The starting design is an antibody Fv set against a largely helical face of a CRM domain-containing protein from Opitutae. Its structures and all effects on binding described here are computed, not observed in experiments.

Target sequence: MNRASPGKVRKNLKSIAKTRPVDVKVGKRGITRALLLEVRKPLDKDGIVKVSLNAKKQIRIDQAKELEEELQAELISMIGKTASFARES

Starting design, with each chain numbered sequentially: VH: EVQLVESGGGLVQPGGSLRLSCAASGFTISNSNMHWVRQAPGKGLEWVASIRPKRGKTSYADSVKGRFTISADTSKNTAYLQMNSLRAEDTAVYYCARTDARIGSIDSYRYFDYWGQGTLVTVSS VL: DIQMTQSPSSLSASVGDRVTITCRASQSTVLNYLAWYQQKPGKAPKLLIYSDDKLQSGVPSRFSGSRSGTDFTLTISSLQPEDFATYYCQQRNRGGIFTFGQGTKVELK

The predicted pose of the binder on its target:
Amino acid sequence: MNRASPGKVRKNLKSIAKTRPVDVKVGKRGITRALLLEVRKPLDKDGIVKVSLNAKKQIRIDQAKELEEELQAELISMIGKTASFARES
Amino acid sequence: EVQLVESGGGLVQPGGSLRLSCAASGFTISNSNMHWVRQAPGKGLEWVASIRPKRGKTSYADSVKGRFTISADTSKNTAYLQMNSLRAEDTAVYYCARTDARIGSIDSYRYFDYWGQGTLVTVSS
Amino acid sequence: DIQMTQSPSSLSASVGDRVTITCRASQSTVLNYLAWYQQKPGKAPKLLIYSDDKLQSGVPSRFSGSRSGTDFTLTISSLQPEDFATYYCQQRNRGGIFTFGQGTKVELK
């Protein structure tokens, strides 16, 4: 039995992320330990998490990079004001 | 039992190169982040480089950027530090260290829970 | 970048003394988690305290950590002969970089 290639796994995760409801919204305080713990829960449970980044574009990009690093997760898509992350496999 | 064993240290002239190895046992490095931390004789600890083996994502101290390359071979459970264009100030004991990247933690990858014994690199004319 | 400044650089103490070592971060952030390490001559560092105040497994309870704002403290409640060593604080910054304090040497008086 062949496991799915990395490219196929990522494409499937992007498709799931597209229709997934937002799990967590980043507030005015930005990325805090409390936020990281909230984001960690769906990431651990479902392998994927969708985060709303209510800020200007450059700040959203910076926040997504920070979340990827602080969660040790993989950024799989950014659509509008949302960013989706997958648990590293 | 977690173990990290460094090798490849030695005496090298300025401008030379060395490759350090860190053989890991008791855990799979793909479940961890791997790091090099150095200590010049009589001096404090200085972080050098890190790698996330699953994605090959790396980070470097400014003092070594462009000269040093950290890498990992998960099939050999080994991390490496390629050191090029060596300078006298690179003289140090080089430690391999890990941070635990277990699923469900946001804290464990922020501190070095296991260290190797170190390997000495001497850069001298 | 966040700098870690340790104080004192060295101290002399007697067995049984209460020893306090301070580490100050140059900036306050809610993501700065501090670790403390012990290093004896010729040996690799050993993790004592992680996440500001959590004791690593196998570390004696006389070691404790605390945080107040950007000030972090390692306390040895009753110094033992095996505690004469150099102590380092450390945290992880944005971009996956790590910063150590310069160290505090604890010597026998």

Basic side chains of the Fv meet a run of target glutamates. VH Arg52 pairs with Glu88, VH Arg55 with Glu68 and Glu88, VH Arg110 with Glu70, VL Arg92 with Glu69 and Glu70, and VL Arg94 with Glu66. VH Asn33 and Tyr109 contact the target's Gln72. On a neighbouring target helix, VH Ile106 lies against Arg33, Leu36, Leu37 and Arg40, while VL Val30 and Leu31 rest on Thr32 just before it.

## Step 1: CDR-H2 and CDR-H3

With VH R52E + I106V, predicted affinity falls sharply. No reliable binding arrangement emerges, so the explanation is inferred from the starting contacts. Glutamate at VH 52 would face the target's Glu88 with a like charge, and valine would cover less of the helix than isoleucine does.

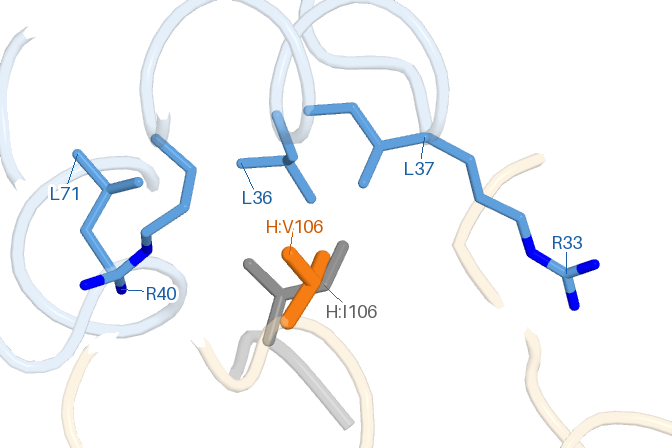
VH I106V beside target Arg33, Leu36, Leu37 and Arg40, with the old side chain gray, the new one orange and target residues blue. Dashes in these pictures mark polar contacts in a single prediction; the text follows the consensus of the predictions, so the two can differ.

## Step 2: CDR-H2 and CDR-H3

VH R52N + I103L + R110K gives a poorer predicted binder. The short, neutral Asn52 loses the salt bridge to target Glu88 and only grazes Gln72. Lys110 still pairs with Glu70 but drops the hydrogen bond to its backbone, and Leu103 keeps contact with Arg87 but not Asp44. Any of these losses could contribute.

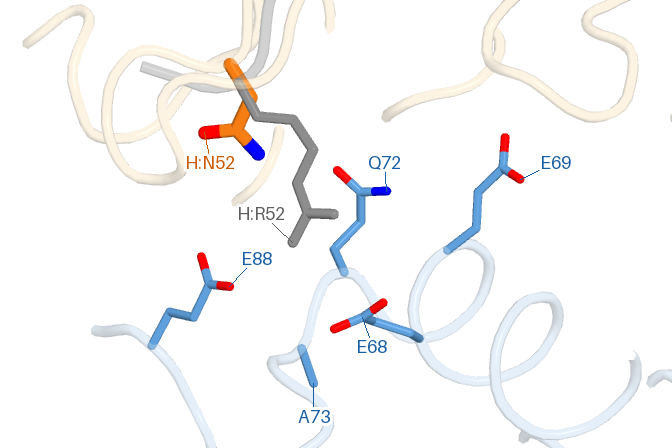
VH R52N with target Gln72 and Glu88.

## Step 3: CDR-H1, CDR-H3 and CDR-L3

VH N33Y + G104S + VL R94V is strongly disfavored by the calculation. The Fv cannot be placed with confidence. Valine cannot reproduce the salt bridge from VL Arg94 to target Glu66, and tyrosine adds bulk where VH Asn33 bonds to Gln72, but their separate effects are unknown.

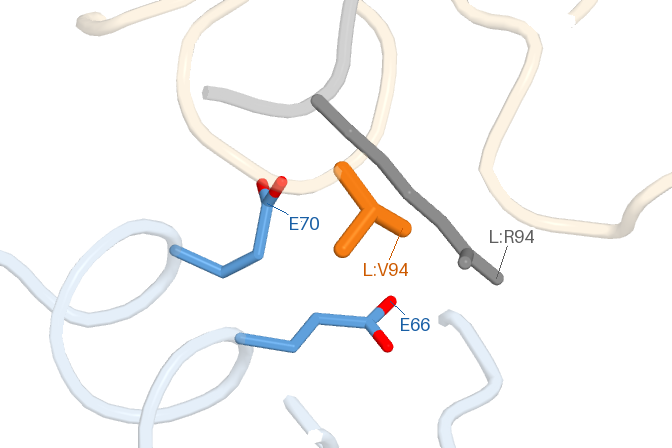
VL R94V with target Glu66 and Glu70.

## Step 4: CDR-H2 and CDR-H3

The combination VH R52Y + R55L + Y109D is predicted to be severely damaging. No dependable complex is obtained. Both arginines that pair with target Glu88 are removed, and an acid replaces the ring lying on Glu70 and Gln72, which plausibly turns attraction into repulsion.

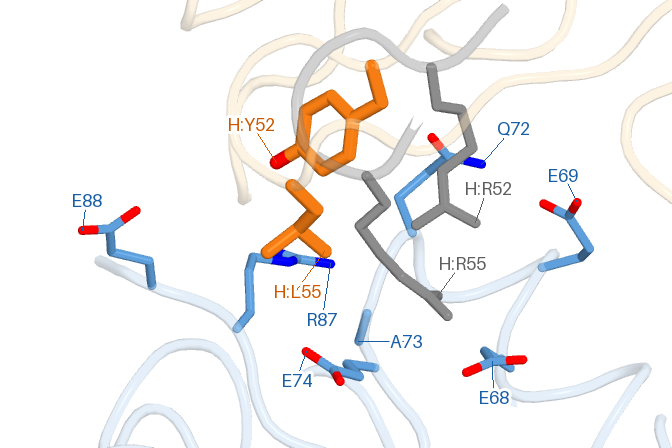
VH R55L and R52Y with target Glu68, Gln72 and Glu88.

## Step 5: CDR-H3 and CDR-L1

With VH I103S + I106N + VL V30D, predicted affinity rises, and this design becomes the current lead. VH Asn106 still lies against target Leu36 and Arg40, and now hydrogen-bonds to the Leu36 backbone and to Arg40. VL Asp30 adds backbone-mediated hydrogen bonds with Arg33, whose salt bridge passes from VH Asp107 to VL Asp52.

Polar groups seem to suit this stretch, where backbone and arginines offer bonding partners. Together the changes outweigh VH Ser103 leaving the interface and the like-charged VL Arg67 approaching Arg33.

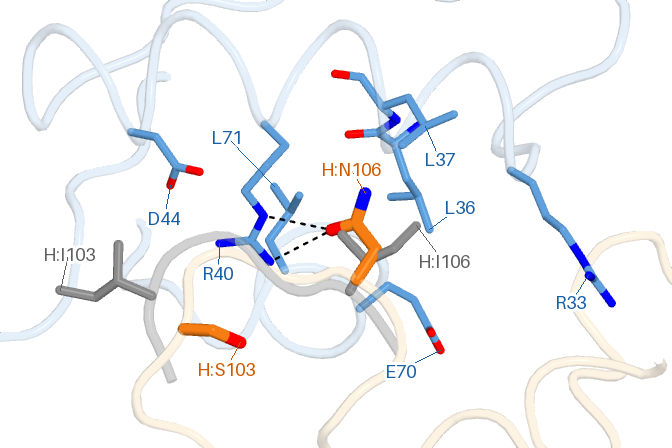
VH I106N and I103S with target Leu36, Arg40 and Asp44.

## Step 6: CDR-H2, CDR-H3 and CDR-L3

VH R55W + S105D + VL R92K is disfavored relative to the current lead. VH Trp55 rests on target Ala73 and Glu74 but cannot form salt bridges to Glu68 and Glu88, and VH Arg52 also loses its hold. VL Lys92 preserves the arginine's pairings and VH Asp105 makes no lasting contact, so the tryptophan is the likeliest cause.

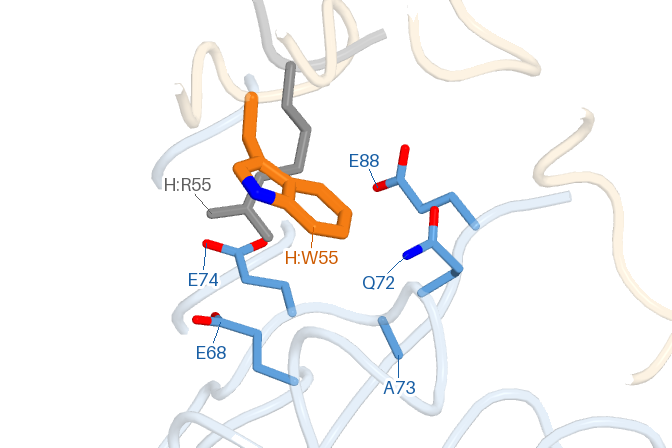
VH R55W with target Glu68, Ala73, Glu74 and Glu88.

## Step 7: CDR-H2, CDR-H3 and CDR-L3

VH K54R + R102S + VL G96Y is predicted to be advantageous, and all three replacements pass into the current lead. VH Arg54 hydrogen-bonds to the backbone of target Glu88, which the lysine only brushed. VL Tyr96 retains the backbone bond to Glu69, and VL Gly95 adds its own. VH 102 has no steady contact before or after. Other bonds lapse, including the VH Lys57 salt bridge to Glu69, so the contacts explain the gain only partly.

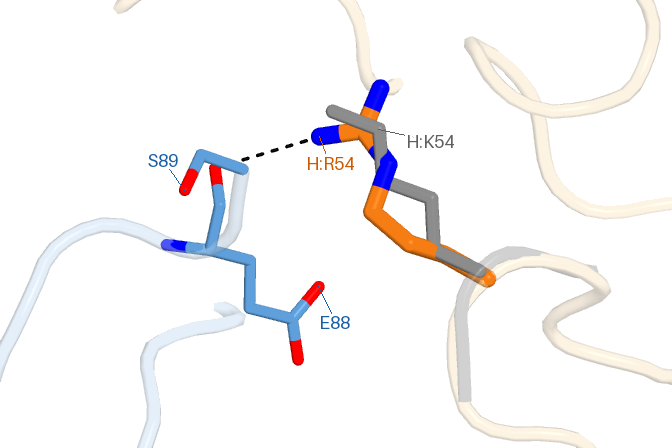
VH K54R with target Glu88 and Ser89.

## Step 8: CDR-H1 and CDR-L3

Predicted affinity falls with VH N33Y + VL R94I + Y96N. VH Tyr33 maintains a hydrogen bond to target Gln72, so the ring can be accommodated here. VL Ile94, however, merely touches Glu66 where arginine formed a salt bridge, and VL Asn96 loses the backbone bond to Glu69. Weaker attachment of CDR-L3 to these acids is a reasonable explanation.

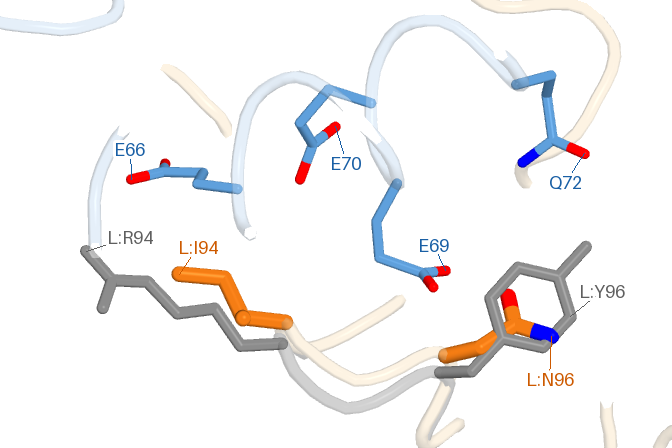
VL R94I and Y96N with target Glu66 and Glu69.

## Step 9: CDR-H2 and CDR-L3

VH R52T + VL G95K + Y96N yields a poorer predicted binder. VH Thr52 reaches neither Gln72 nor Glu88 of the target. VL 95 and 96 both lose their backbone bonds to Glu69, as VL Arg92 loses its salt bridge there. Lys95 finds no stable partner, suggesting that positive charge helps only when suitably placed.

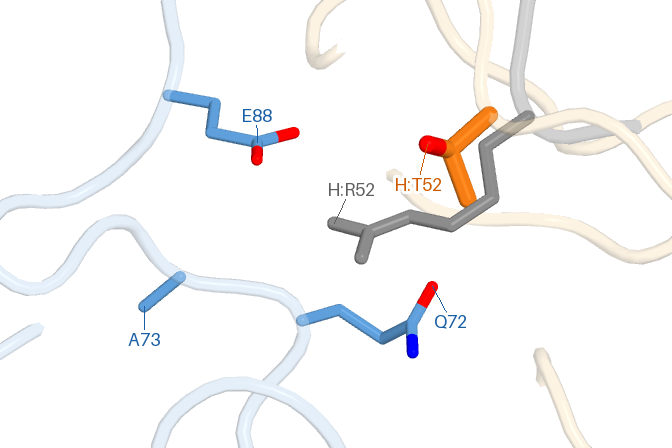
VH R52T with target Gln72, Ala73 and Glu88.

## Step 10: CDR-H3, CDR-L1 and CDR-L3

The calculation heavily disfavors VH S105F + VL Y33F + R92I. VL Phe33 lies on target Arg33 much as tyrosine does, but VL Ile92 gives up the salt bridges to Glu69 and Glu70. VH Phe105 gains little, and the adjacent Asn106 loses its bonds to Leu36 and Arg40. Both the acidic patch and the neighbouring helix thus appear less firmly held.

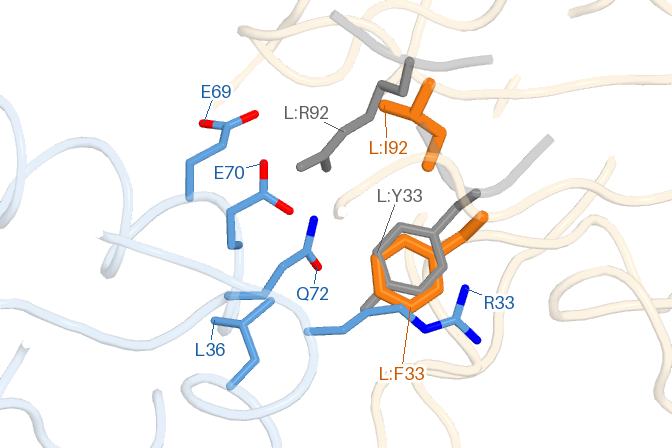
VL Y33F and R92I with target Arg33, Glu69 and Glu70.

## Step 11: CDR-H3 and CDR-L3

VH S105R + VL R92K produces a better predicted binder, which takes over as the current lead. VL Lys92 keeps the salt bridges to target Glu69 and Glu70, while VH Arg105, like the serine, only skims Arg40. VH Arg55 gains contact with Glu74. These small changes do not readily account for the improvement, although a more positive Fv may suit the acidic surface.

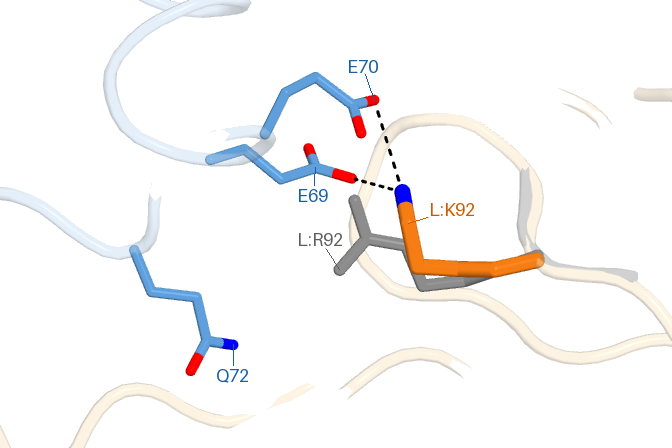
VL R92K with target Glu69, Glu70 and Gln72.

## Step 12: CDR-H3

VH G104D + N106P + R110N is predicted to be damaging. Pro106 stays against target Leu36 and Arg40 but cannot supply asparagine's hydrogen bonds, and Asn110 lets go of Glu70. Asp104 gains a salt bridge to Arg87 while crowding the like-charged Asp44. The VL Arg94 pairing with Glu66 also disappears, so the new bridge seems insufficient compensation.

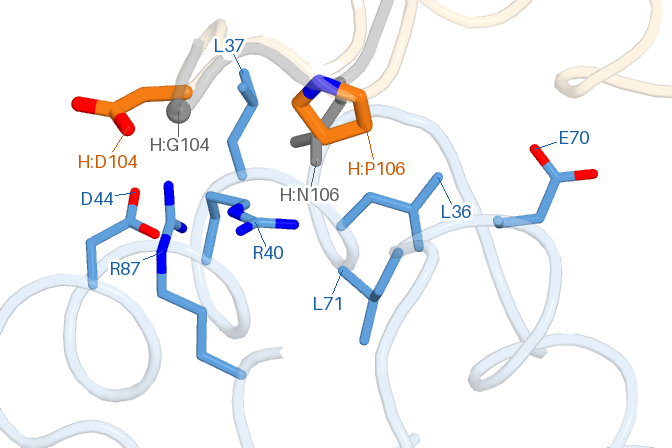
VH N106P and G104D with target Leu36, Arg40, Asp44 and Arg87.

## Step 13: CDR-H2, CDR-H3 and CDR-L2

With VH R52L + Y109T + VL S51Q, predicted affinity drops steeply. No credible placement is found. In the current lead, VH Tyr109 bonds to target Arg40 and the Glu70 backbone while covering Leu71 and Gln72, a span threonine is unlikely to match. Leucine also removes the charge facing Glu88, whereas VL Ser51 has little contact to lose.

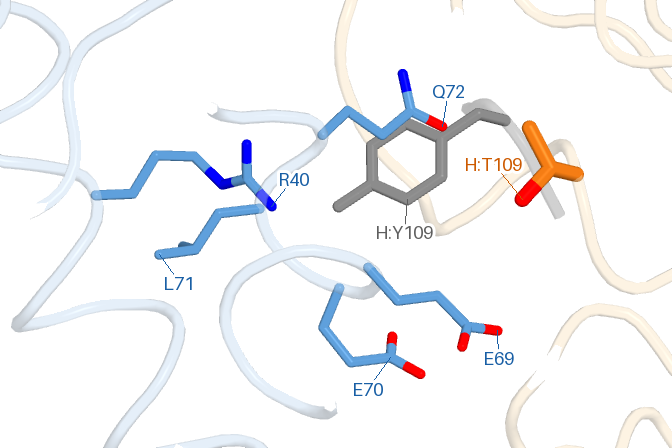
VH Y109T with target Arg40, Glu70, Leu71 and Gln72.

## Step 14: CDR-L1 and CDR-L3

VL D30L + Y33Q + Y96L makes a much poorer predicted binder. Leu30 contacts target Ile31 and Thr32 but abandons the hydrogen bonds with Arg33, which Gln33 scarcely reaches. Leu96 keeps the backbone bond to Glu69 but lacks the bond that Tyr96 makes to Gln72 in the current lead. VH Asn106 also leaves Leu36. New CDR-H2 salt bridges apparently cannot offset this loosening.

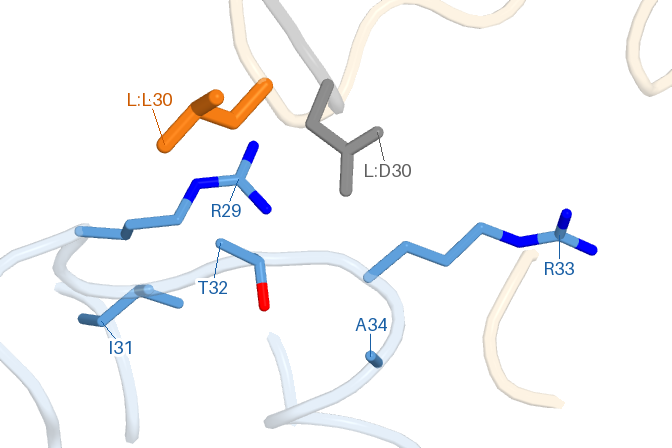
VL D30L with target Ile31, Thr32 and Arg33.

## Step 15: CDR-H3 and CDR-L1

VH N106D + VL L31A is strongly disfavored. VH Asp106 makes only glancing contact with target Leu37 and Arg40, despite its complementary charge. Unlike asparagine, its side chain cannot donate a hydrogen bond, which may explain the lost link to the Leu36 backbone. VL Ala31 is too small to fill leucine's place against Thr32, Arg33 and Glu70.

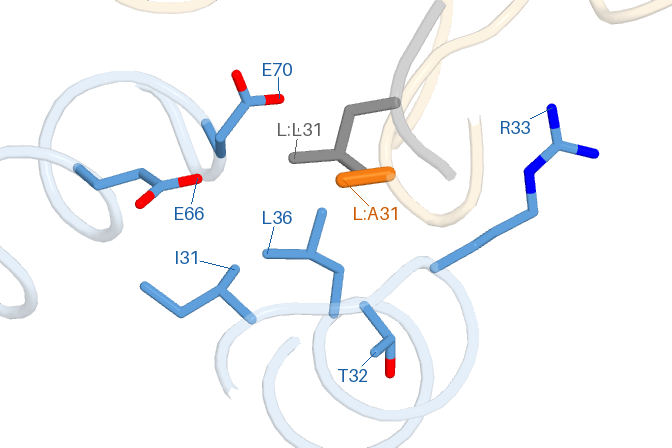
VL L31A with target Thr32, Arg33 and Glu70.

## The resulting design and the target's preferences

The best design is that of step 11, a far better predicted binder than the start, with a confidently modelled interface. It carries VH K54R + R102S + I103S + S105R + I106N and VL V30D + R92K + G96Y.

Final sequence: VH: EVQLVESGGGLVQPGGSLRLSCAASGFTISNSNMHWVRQAPGKGLEWVASIRPRRGKTSYADSVKGRFTISADTSKNTAYLQMNSLRAEDTAVYYCARTDASSGRNDSYRYFDYWGQGTLVTVSS VL: DIQMTQSPSSLSASVGDRVTITCRASQSTDLNYLAWYQQKPGKAPKLLIYSDDKLQSGVPSRFSGSRSGTDFTLTISSLQPEDFATYYCQQKNRGYIFTFGQGTKVELK

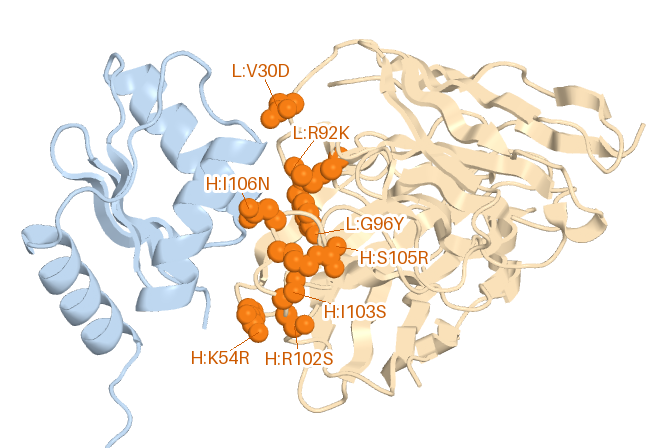
The final complex, with the target pale blue, the binder pale orange and side chains that differ from the start shown as orange spheres.

Because replacements come in groups, preferences at single positions remain inferences. The predictions favor long, basic side chains facing the target's Glu66, Glu68, Glu69, Glu70 and Glu88: arginine at VH 52, 55 and 110 and VL 94, and lysine or arginine at VL 92. They also favor VH Tyr109 spanning Arg40 and Glu70 to Gln72, and the VL Gly95 and Tyr96 backbone bonding to Glu69.

Around the target's Arg33, Leu36 and Arg40, they favor hydrogen bonding combined with close packing: a neutral amide at VH 106, aspartate at VL 30, leucine at VL 31 and an aromatic ring at VL 33. They argue against neutralizing or reversing the charges that face the glutamates, shrinking VH Tyr109 or VL Leu31, and trading established hydrogen bonds for hydrophobic contact alone.